Substitutions in a minibinder against a Paenibacillus HTH LytTR-type domain-containing protein

Target sequence: MLQVSSAAPSRNVYEEFNPKLDAYYFKIGDYGLISFHGRNYTIKKRMSSADKAKLLSDSSFYRLTSNFYVNLDKITHIENQALYFKDKISGDKCIPVSRRTQEQIRRLLIKMNHIAI

Starting binder sequence: MTDSEFDDALEAAADKAIRAIAAANPDLLRRIEEIRVYFSKPVIDDGDVAVLVYDEDGDPRWGAVFDPNGELLREFLDPDDIEAFEREVRRAQ

The predicted pose of the binder on its target:
Amino acid sequence: MLQVSSAAPSRNVYEEFNPKLDAYYFKIGDYGLISFHGRNYTIKKRMSSADKAKLLSDSSFYRLTSNFYVNLDKITHIENQALYFKDKISGDKCIPVSRRTQEQIRRLLIKMNHIAI
Amino acid sequence: MTDSEFDDALEAAADKAIRAIAAANPDLLRRIEEIRVYFSKPVIDDGDVAVLVYDEDGDPRWGAVFDPNGELLREFLDPDDIEAFEREVRRAQ
């Protein structure tokens, strides 16, 4: 099941969900479930201790709090102490951050050769 | 509604699904592998939230539609109905 759509030109999260490729951010929740947030959906997914450790150590995810991680690969711009996750045409999801966090993330994104922010 | 308020609504719908399952089928609660929650059109009315719950074998075990205020509008318990609902939600995406 999870191997079906890896070759598609665009990602279909209903066929295969990959946190690194699809999620804007995730939150660690109750009942052993991690909540992954995308454009117009939330997917809560059970993760083994090993998969969770792999997720939490992935350099694509920046830890905002112990339970809240943002996907650096999905940030489109940073402005006015907020992280934005979407093109400007369809309206943006944004997450407010401290000035210090904003600057830390800007330095990381420049180092990663993502976008000029 | 702001994007933060939409995320809160999606989380609230997922929590209601978990509570409903815990009350009706506690053994299923331990087998939940994935809960998918969407604002999906044209399958549901504007502002409604679709929820699908999957077990560890990847089978859909529960489905529902909530209104913007979090009230349950529809519930799908029969496997065939859940699968039909799932197809409608997927087609809308």
């Amino acid at each position: 099941m999870l191997q079906v759509s890896s070759a598609a030109p665009s990602r279909n999260v209903y066929e295969e969900f990959n946190p690194k490729l699809d999620a804007y951010y995730f939150k660690i929740g109750d009942y052993g479930l991690i909540s992954f947030h995308g454009r117009n959906y939330t997917i809560k997914k059970r993760m083994s201790s090993a998969d969770k450790a792999k997720l939490l150590s992935d350099s694509s995810f920046y830890r905002l709090t112990s339970n809240f991680y943002v996907n650096l690969d999905k940030i489109t711009h940073i402005e006015n102490q907020a992280l934005y996750f979407k093109d400007k045409i369809s309206g943006d999801k944004c997450i407010p951050v401290s000035r210090r966090t904003q600057e830390q993330i800007r330095r990381l994104l420049i180092k990663m050769n993502h976008i000029a922010i | 509604m702001t994007d933060s308020e939409f995320d809160d609504a999606l989380e609230a719908a997922a929590d209601k699904a978990i509570r409903a399952i815990a009350a009706a089928n506690p053994d299923l609660l331990r087998r939940i592998e994935e809960i998918r929650v969407y604002f999906s059109k044209p399958v549901i009315d504007d502002g409604d939230v679709a929820v699908l719950v999957y077990d560890e074998d990847g089978d859909p075990r529960w489905g529902a539609v909530f209104d913007p205020n979090g009230e349950l509008l529809r519930e799908f318990l029969d496997p065939d109905d859940i699968e039909a609902f799932e197809r409608e939600v997927r087609r809308a995406q």

All structures and binding effects below came from computation, not from measurement.

Trial 1 tested D3->P, which was predicted to make the binder more potent than the starting design. Both side chains, at the beginning of the first helix, rested against target K93, while binder R36 lost a hydrogen bond to the target Y14 backbone. The contacts did not explain the gain, though proline often suits a helix's first turn. This design became the baseline.

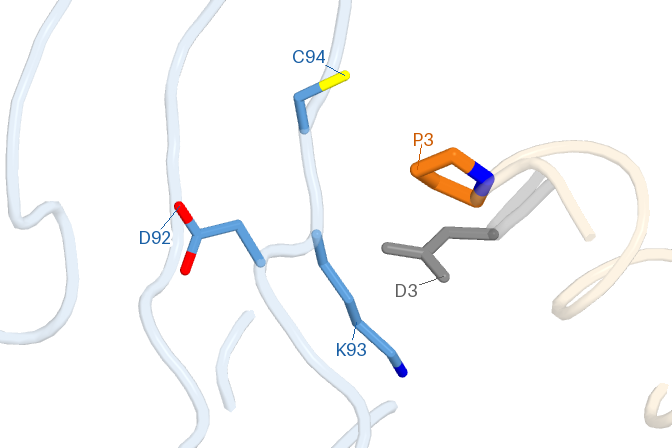
D3->P near target D92, K93 and C94, with the old side chain gray, the new one orange and target residues blue. In every panel, a dashed line is a polar contact in that particular model; the description keeps to bonds found in a majority of the models.

Trial 2 introduced I32->V/E34->P, and the modelled hold on the target was far looser. The backbone of binder I32 had hydrogen-bonded to target R46, and E34, in the first strand, had touched target I43 and formed a salt bridge with K45. The variant could not be placed reliably. Proline may have distorted the strand that paired with the target, but it was not tested alone.

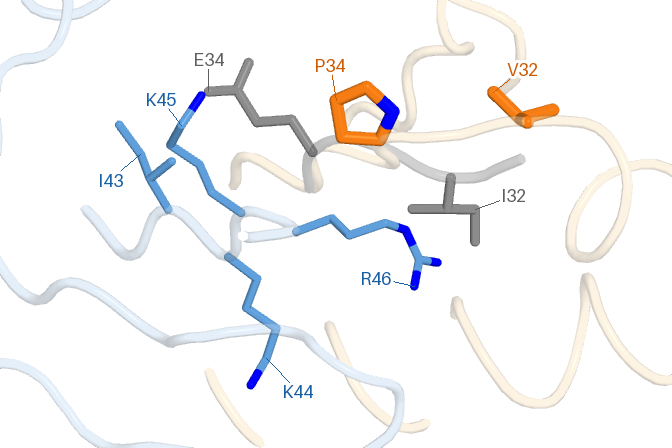
I32->V/E34->P laid onto the earlier design's pose, beside target I43, K44, K45 and R46.

In trial 3, the F6->G/R36->M variant was expected to lose affinity. Glycine gave up the first helix's contact with target N40. In the first strand, R36 had hydrogen-bonded to the target V13 backbone and leaned on Y14 and I43, whereas methionine touched V4 and I43. The binder shifted, and its Y38 and R90 left target Y14. Either substitution could have been responsible.

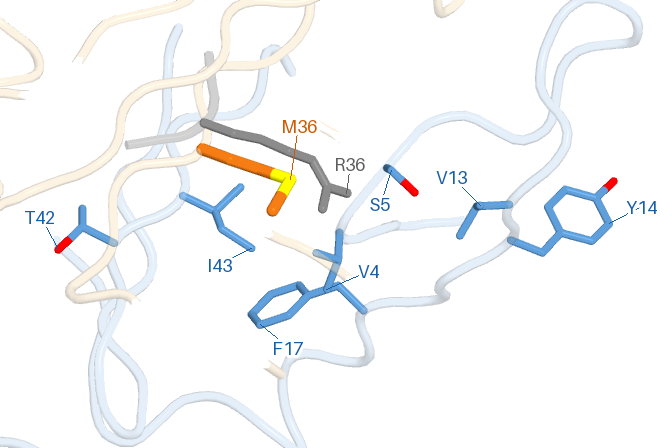
R36->M with target V4, V13, Y14 and I43.

Trial 4 tested D7->W/R36->F, which was predicted to leave the binder less potent. D7, in the first helix, had hydrogen-bonded to target Y25 and touched H37. Tryptophan lay instead against target Y24, G38, R39, S90 and K93 as the pose moved, and F36 kept only target I43. The new aromatic contacts apparently did not repay the lost polar ones.

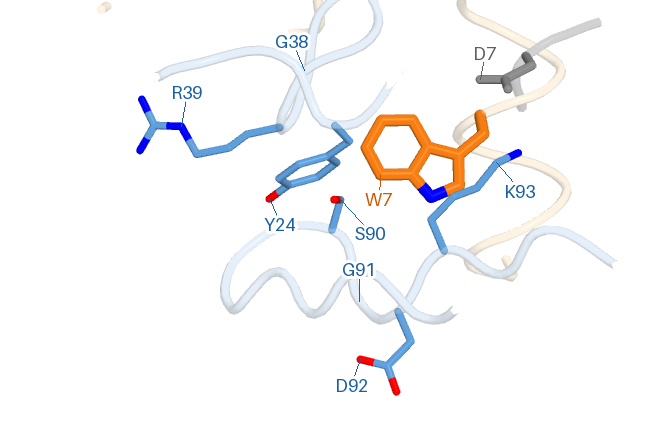
D7->W with target Y24, G38, R39, S90 and K93.

Trial 5 introduced A14->W/V37->K, and the computed hold was far looser. Binder A14 had sat against target K44 from the first helix, and V37 had paired its backbone with target T42. No trustworthy complex emerged. A bulky ring at a snug site or a charge replacing a hydrophobic strand residue could each have disturbed the fit.

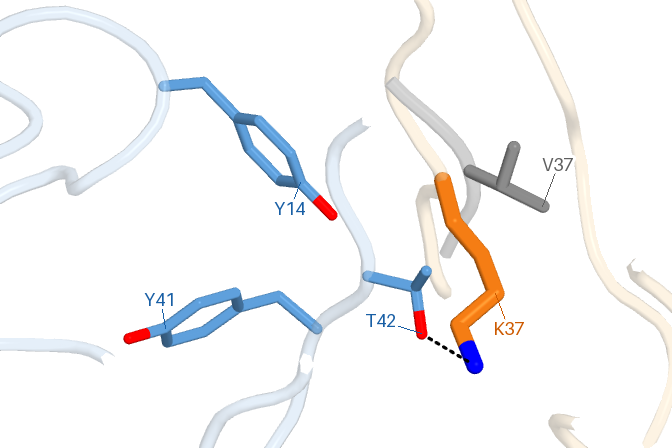
V37->K with target Y14, Y41 and T42.

In trial 6, the F6->V variant was expected to keep roughly the baseline's affinity. Phenylalanine had reached target N40 from the first helix, and valine made no lasting target contact. That aromatic contact therefore seemed dispensable. The baseline retained F6.

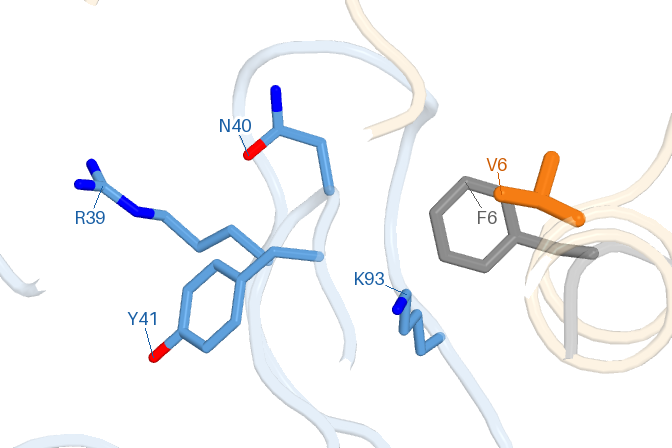
F6->V near target R39, N40, Y41 and K93.

Trial 7 tested E33->A/A50->E, which was predicted to raise potency. Binder position 33, in the first strand, paired with target R46 through its backbone, which alanine preserved. Position 50, in the second strand, had no persistent target contact before or after. Binder R36 regained its hydrogen bond to the target Y14 backbone, while E34 lost its salt bridge to target K45. These contacts gave no clear explanation, and neither substitution could be credited alone. Both entered the baseline.

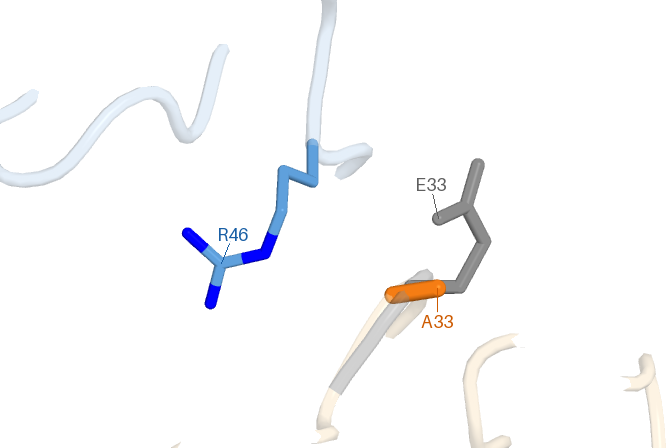
E33->A beside target R46.

Trial 8 introduced R36->M/Q93->Y, and the modelled hold loosened. Methionine still lay against target Y14 and I43 but could not make arginine's hydrogen bonds to the backbone of V13 and Y14. At the binder's C-terminus, tyrosine kept glutamine's contact with target Y14 and added N12. The missing hydrogen bonds were a plausible cause, although the tyrosine may have contributed.

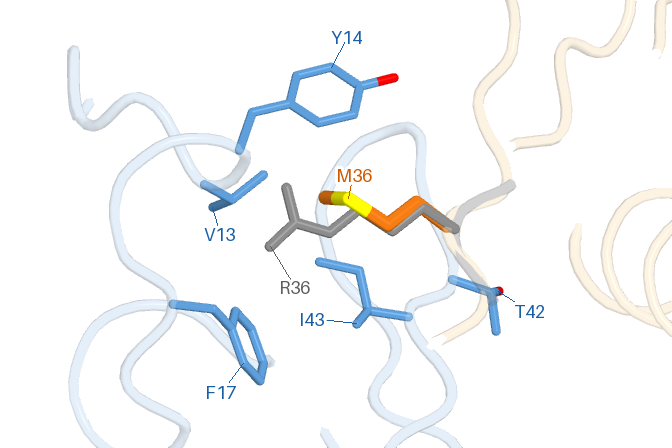
R36->M with target V13, Y14, F17, T42 and I43.

In trial 9, the I35->T/R36->K variant was expected to lose much of its affinity. Binder I35 had both paired with the target K44 backbone and packed against that residue, next to R36 and its hydrogen bonds. The variant found no dependable position. Threonine offered less hydrophobic surface, and lysine kept the charge without arginine's branched hydrogen-bonding group, so either may have weakened this strand's attachment.

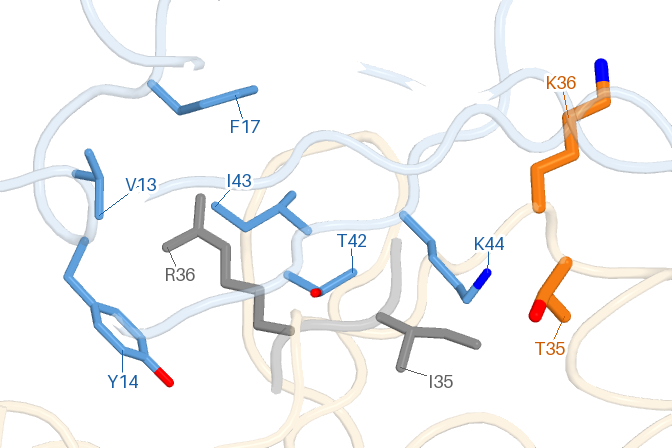
I35->T/R36->K laid onto the earlier design's pose, near target V13, Y14, I43 and K44.

Trial 10 tested R30->D/I32->E, which was predicted to make the binder far less potent. R30, in the second helix, had only grazed target R46, while the backbone of loop residue I32 had hydrogen-bonded to it. The modelled complex became unreliable, despite the acids added near a target arginine. Charging position 32 may have unsettled the loop leading into the first strand, though this was not isolated.

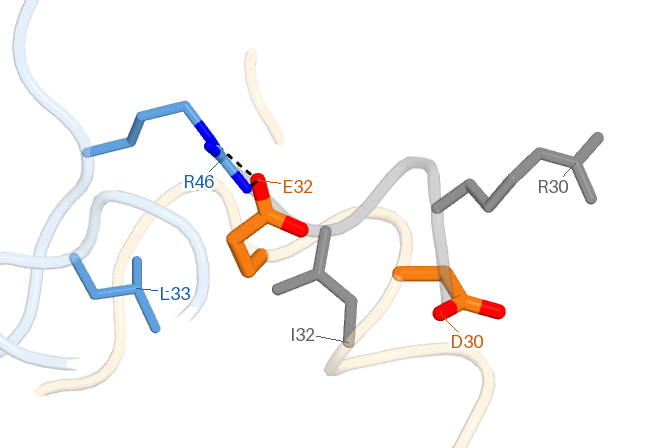
R30->D/I32->E with target L33 and R46.

Trial 11 introduced R36->F alone, and the computed hold was looser. The ring kept the contacts with target Y14 and I43 but lost the hydrogen bonds to the V13 and Y14 backbone. Binder E34 also exchanged its contact with target I43 for a salt bridge to K45. This suggested that filling the space at position 36 was insufficient and that arginine's polar tip mattered.

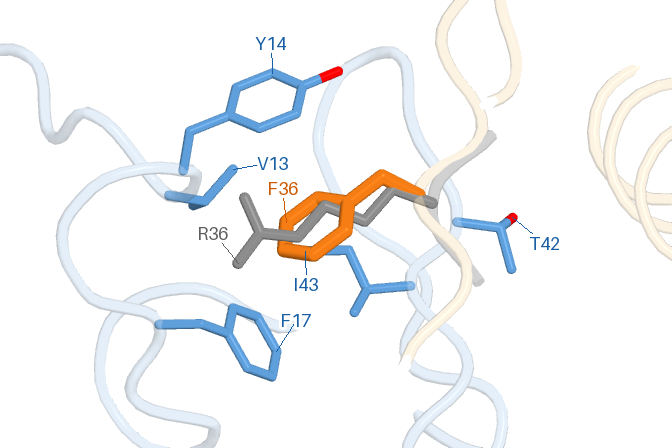
R36->F with target V13, Y14, F17, T42 and I43.

In trial 12, the E11->R/I44->L variant was expected to lose affinity sharply. From the first helix, E11 had hydrogen-bonded to target S35, touched H37 and formed a salt bridge with K44, whereas arginine merely brushed target D30. In a binder loop, I44 had rested against target N40, and leucine only skimmed I89. Reversing the charge facing K44 seemed the likelier cause, but the two effects were not separated.

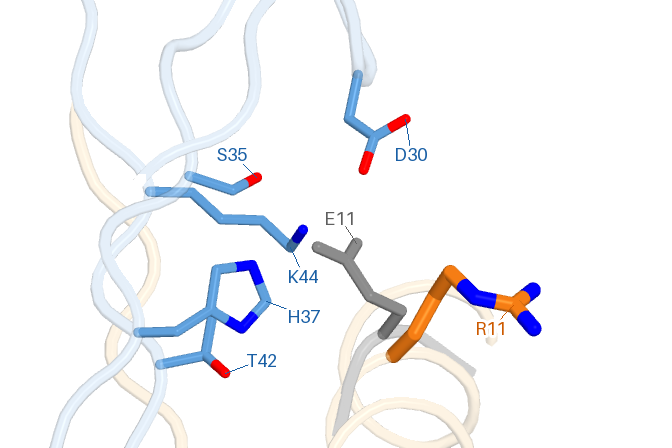
E11->R with target D30, S35, H37, T42 and K44.

Trial 13 tested R36->A/Y54->A, which was predicted to reduce potency. A36 had only marginal contact with target T42 and I43 and lacked arginine's hydrogen bonds. Shortening Y54, in the second strand, removed a faint contact with target Y14, and binder Y38 and V89 lost that tyrosine too. Together the truncations appeared to dismantle much of the pocket around target Y14.

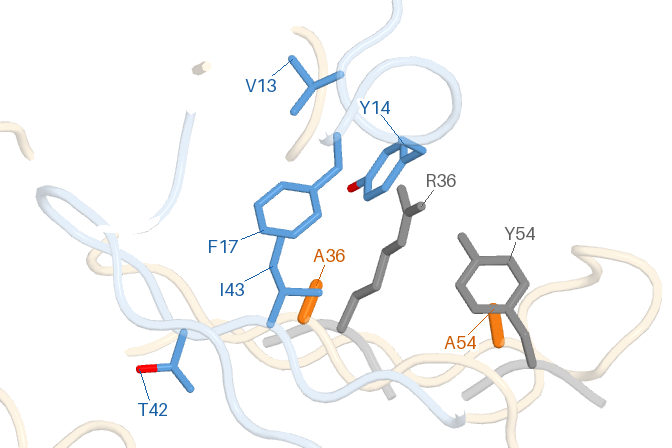
R36->A/Y54->A with target V13, Y14, T42 and I43.

Trial 14 introduced L10->R, and the modelled hold was neither clearly tighter nor looser. Arginine kept leucine's contacts from the first helix to target Y41 and T42 and added a hydrogen bond to T42. It also brought positive charge near target K93, and binder F39 lost its backbone pairing with target N40. Gains and losses may have cancelled, and the baseline kept L10.

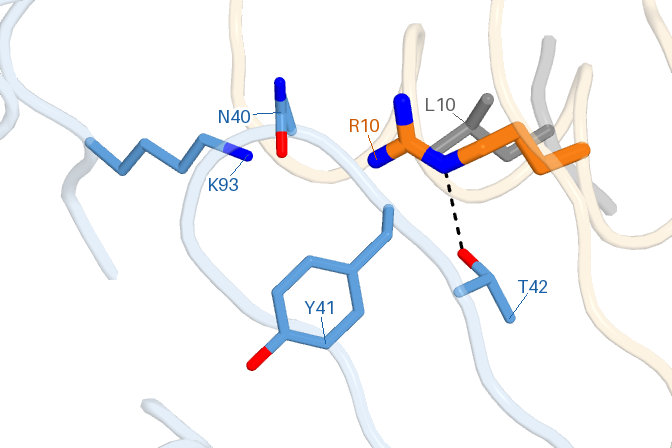
L10->R with target N40, Y41, T42 and K93.

In trial 15, the L10->R/L29->F variant was expected to gain affinity. R10 behaved as in the previous trial. In the second helix, L29 had scarcely reached target R46, whereas phenylalanine settled against target Y31. Binder F39 lost its backbone bonds to target N40, but the P42 backbone bonded there instead, and binder V43 met target I89. Since L10->R alone had been neutral, the gain probably came from the new aromatic contact, alone or in concert with R10. Both substitutions joined the baseline.

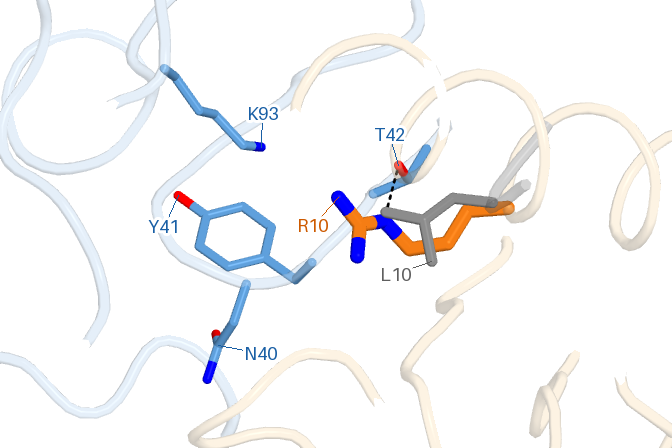
L10->R shown among target N40, Y41, T42 and K93.

Trial 16 tested S4->N/R30->A, which was predicted to leave potency about equal. In the first helix, asparagine came into faint contact with target Y25 and K93, where serine had made no lasting contact. Binder position 30 only grazed target R46 with either side chain. Both sites seemed peripheral, and neither substitution was kept.

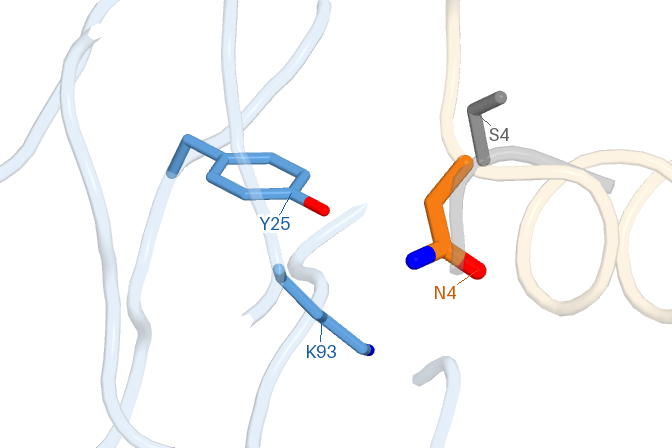
S4->N with target Y25 and K93.

Trial 17 introduced V37->I/E86->D, and the computed hold loosened. Isoleucine preserved the backbone pairing with target T42 and added packing against T42 and K44. However, binder E11 lost its hydrogen bonds to target S35 and H37, and R10 no longer lay against T42. In the third helix, the shorter D86 gave up glutamate's contact with target Y14. The larger residue at position 37 may have crowded the first helix out of its preferred fit.

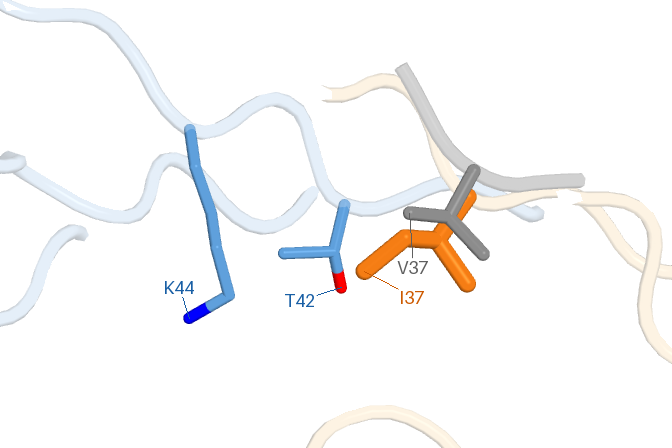
V37->I with target T42 and K44.

In trial 18, the E86->D variant was expected to hold its affinity near the baseline's. Aspartate again fell short of target Y14, while binder Q93 came into contact with it. This pointed to V37->I as the likely source of the previous loss. The baseline retained E86.

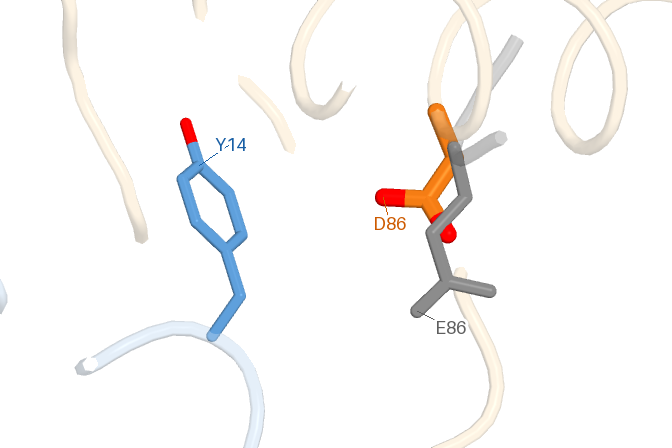
E86->D beside target Y14.

Trial 19 tested I18->V, which was predicted to make the binder far less potent. Both side chains reached target Y31 from the first helix. Elsewhere, binder D45 left target N40, Y54 and E86 lost their contacts with target Y14, and the F29 backbone gained a hydrogen bond to target R46. The local contact did not explain so large a loss, though removing a methyl group may have loosened packing that aligned the binder.

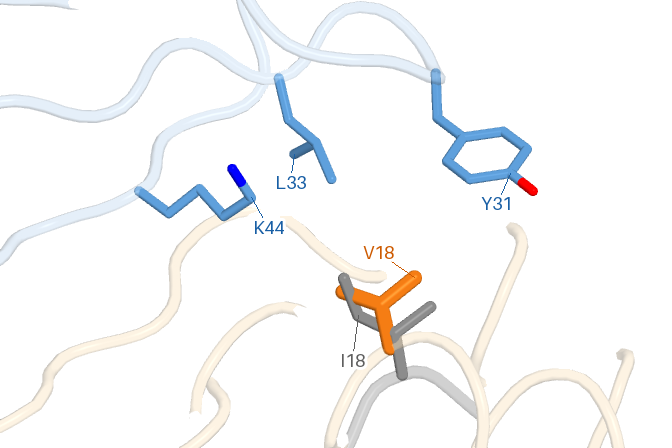
I18->V with target Y31, L33 and K44.

The best design was that of trial 15, carrying D3->P/L10->R/L29->F/E33->A/A50->E. It had a confidently modelled interface and was predicted to bind far better than the starting design.

Final binder sequence: MTPSEFDDAREAAADKAIRAIAAANPDLFRRIAEIRVYFSKPVIDDGDVEVLVYDEDGDPRWGAVFDPNGELLREFLDPDDIEAFEREVRRAQ

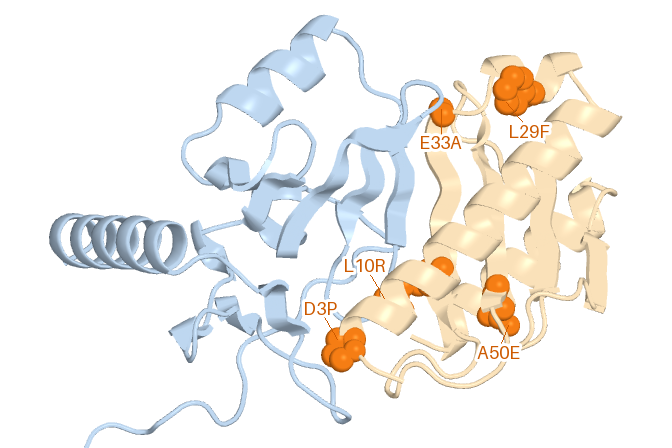
The whole final complex, with the target pale blue, the binder pale orange and side chains that differ from the start as orange spheres.

Overall, the predictions favored a binder strand that paired with the target backbone at T42, K44 and R46 through binder V37, I35 and A33. They favored retaining hydrophobic I32 and I35, valine rather than a larger residue at 37, and arginine at 36, which bonded to the target V13 backbone and touched I43. Every variant that replaced R36 fared worse. Target Y14 was surrounded by binder Y38, Y54, E86, V89 and R90, with R90 also forming a salt bridge to target E15.

On the first helix, the favored designs had acidic D7 facing target Y25 and K93, acidic E11 facing S35, H37 and K44, and a small A14 against K44. Position 10 accepted leucine or arginine over target Y41 and T42. Target Y31 was best met by isoleucine at binder position 18 and phenylalanine at 29. The predictions argued against shortening I18 or removing the hydrogen bonding of R36. Less certainly, because these were tested only in pairs, they disfavored bulky aromatics at 7 and 14, charge reversal at 11, and proline or newly charged residues at the strand-pairing positions 32, 34 and 37.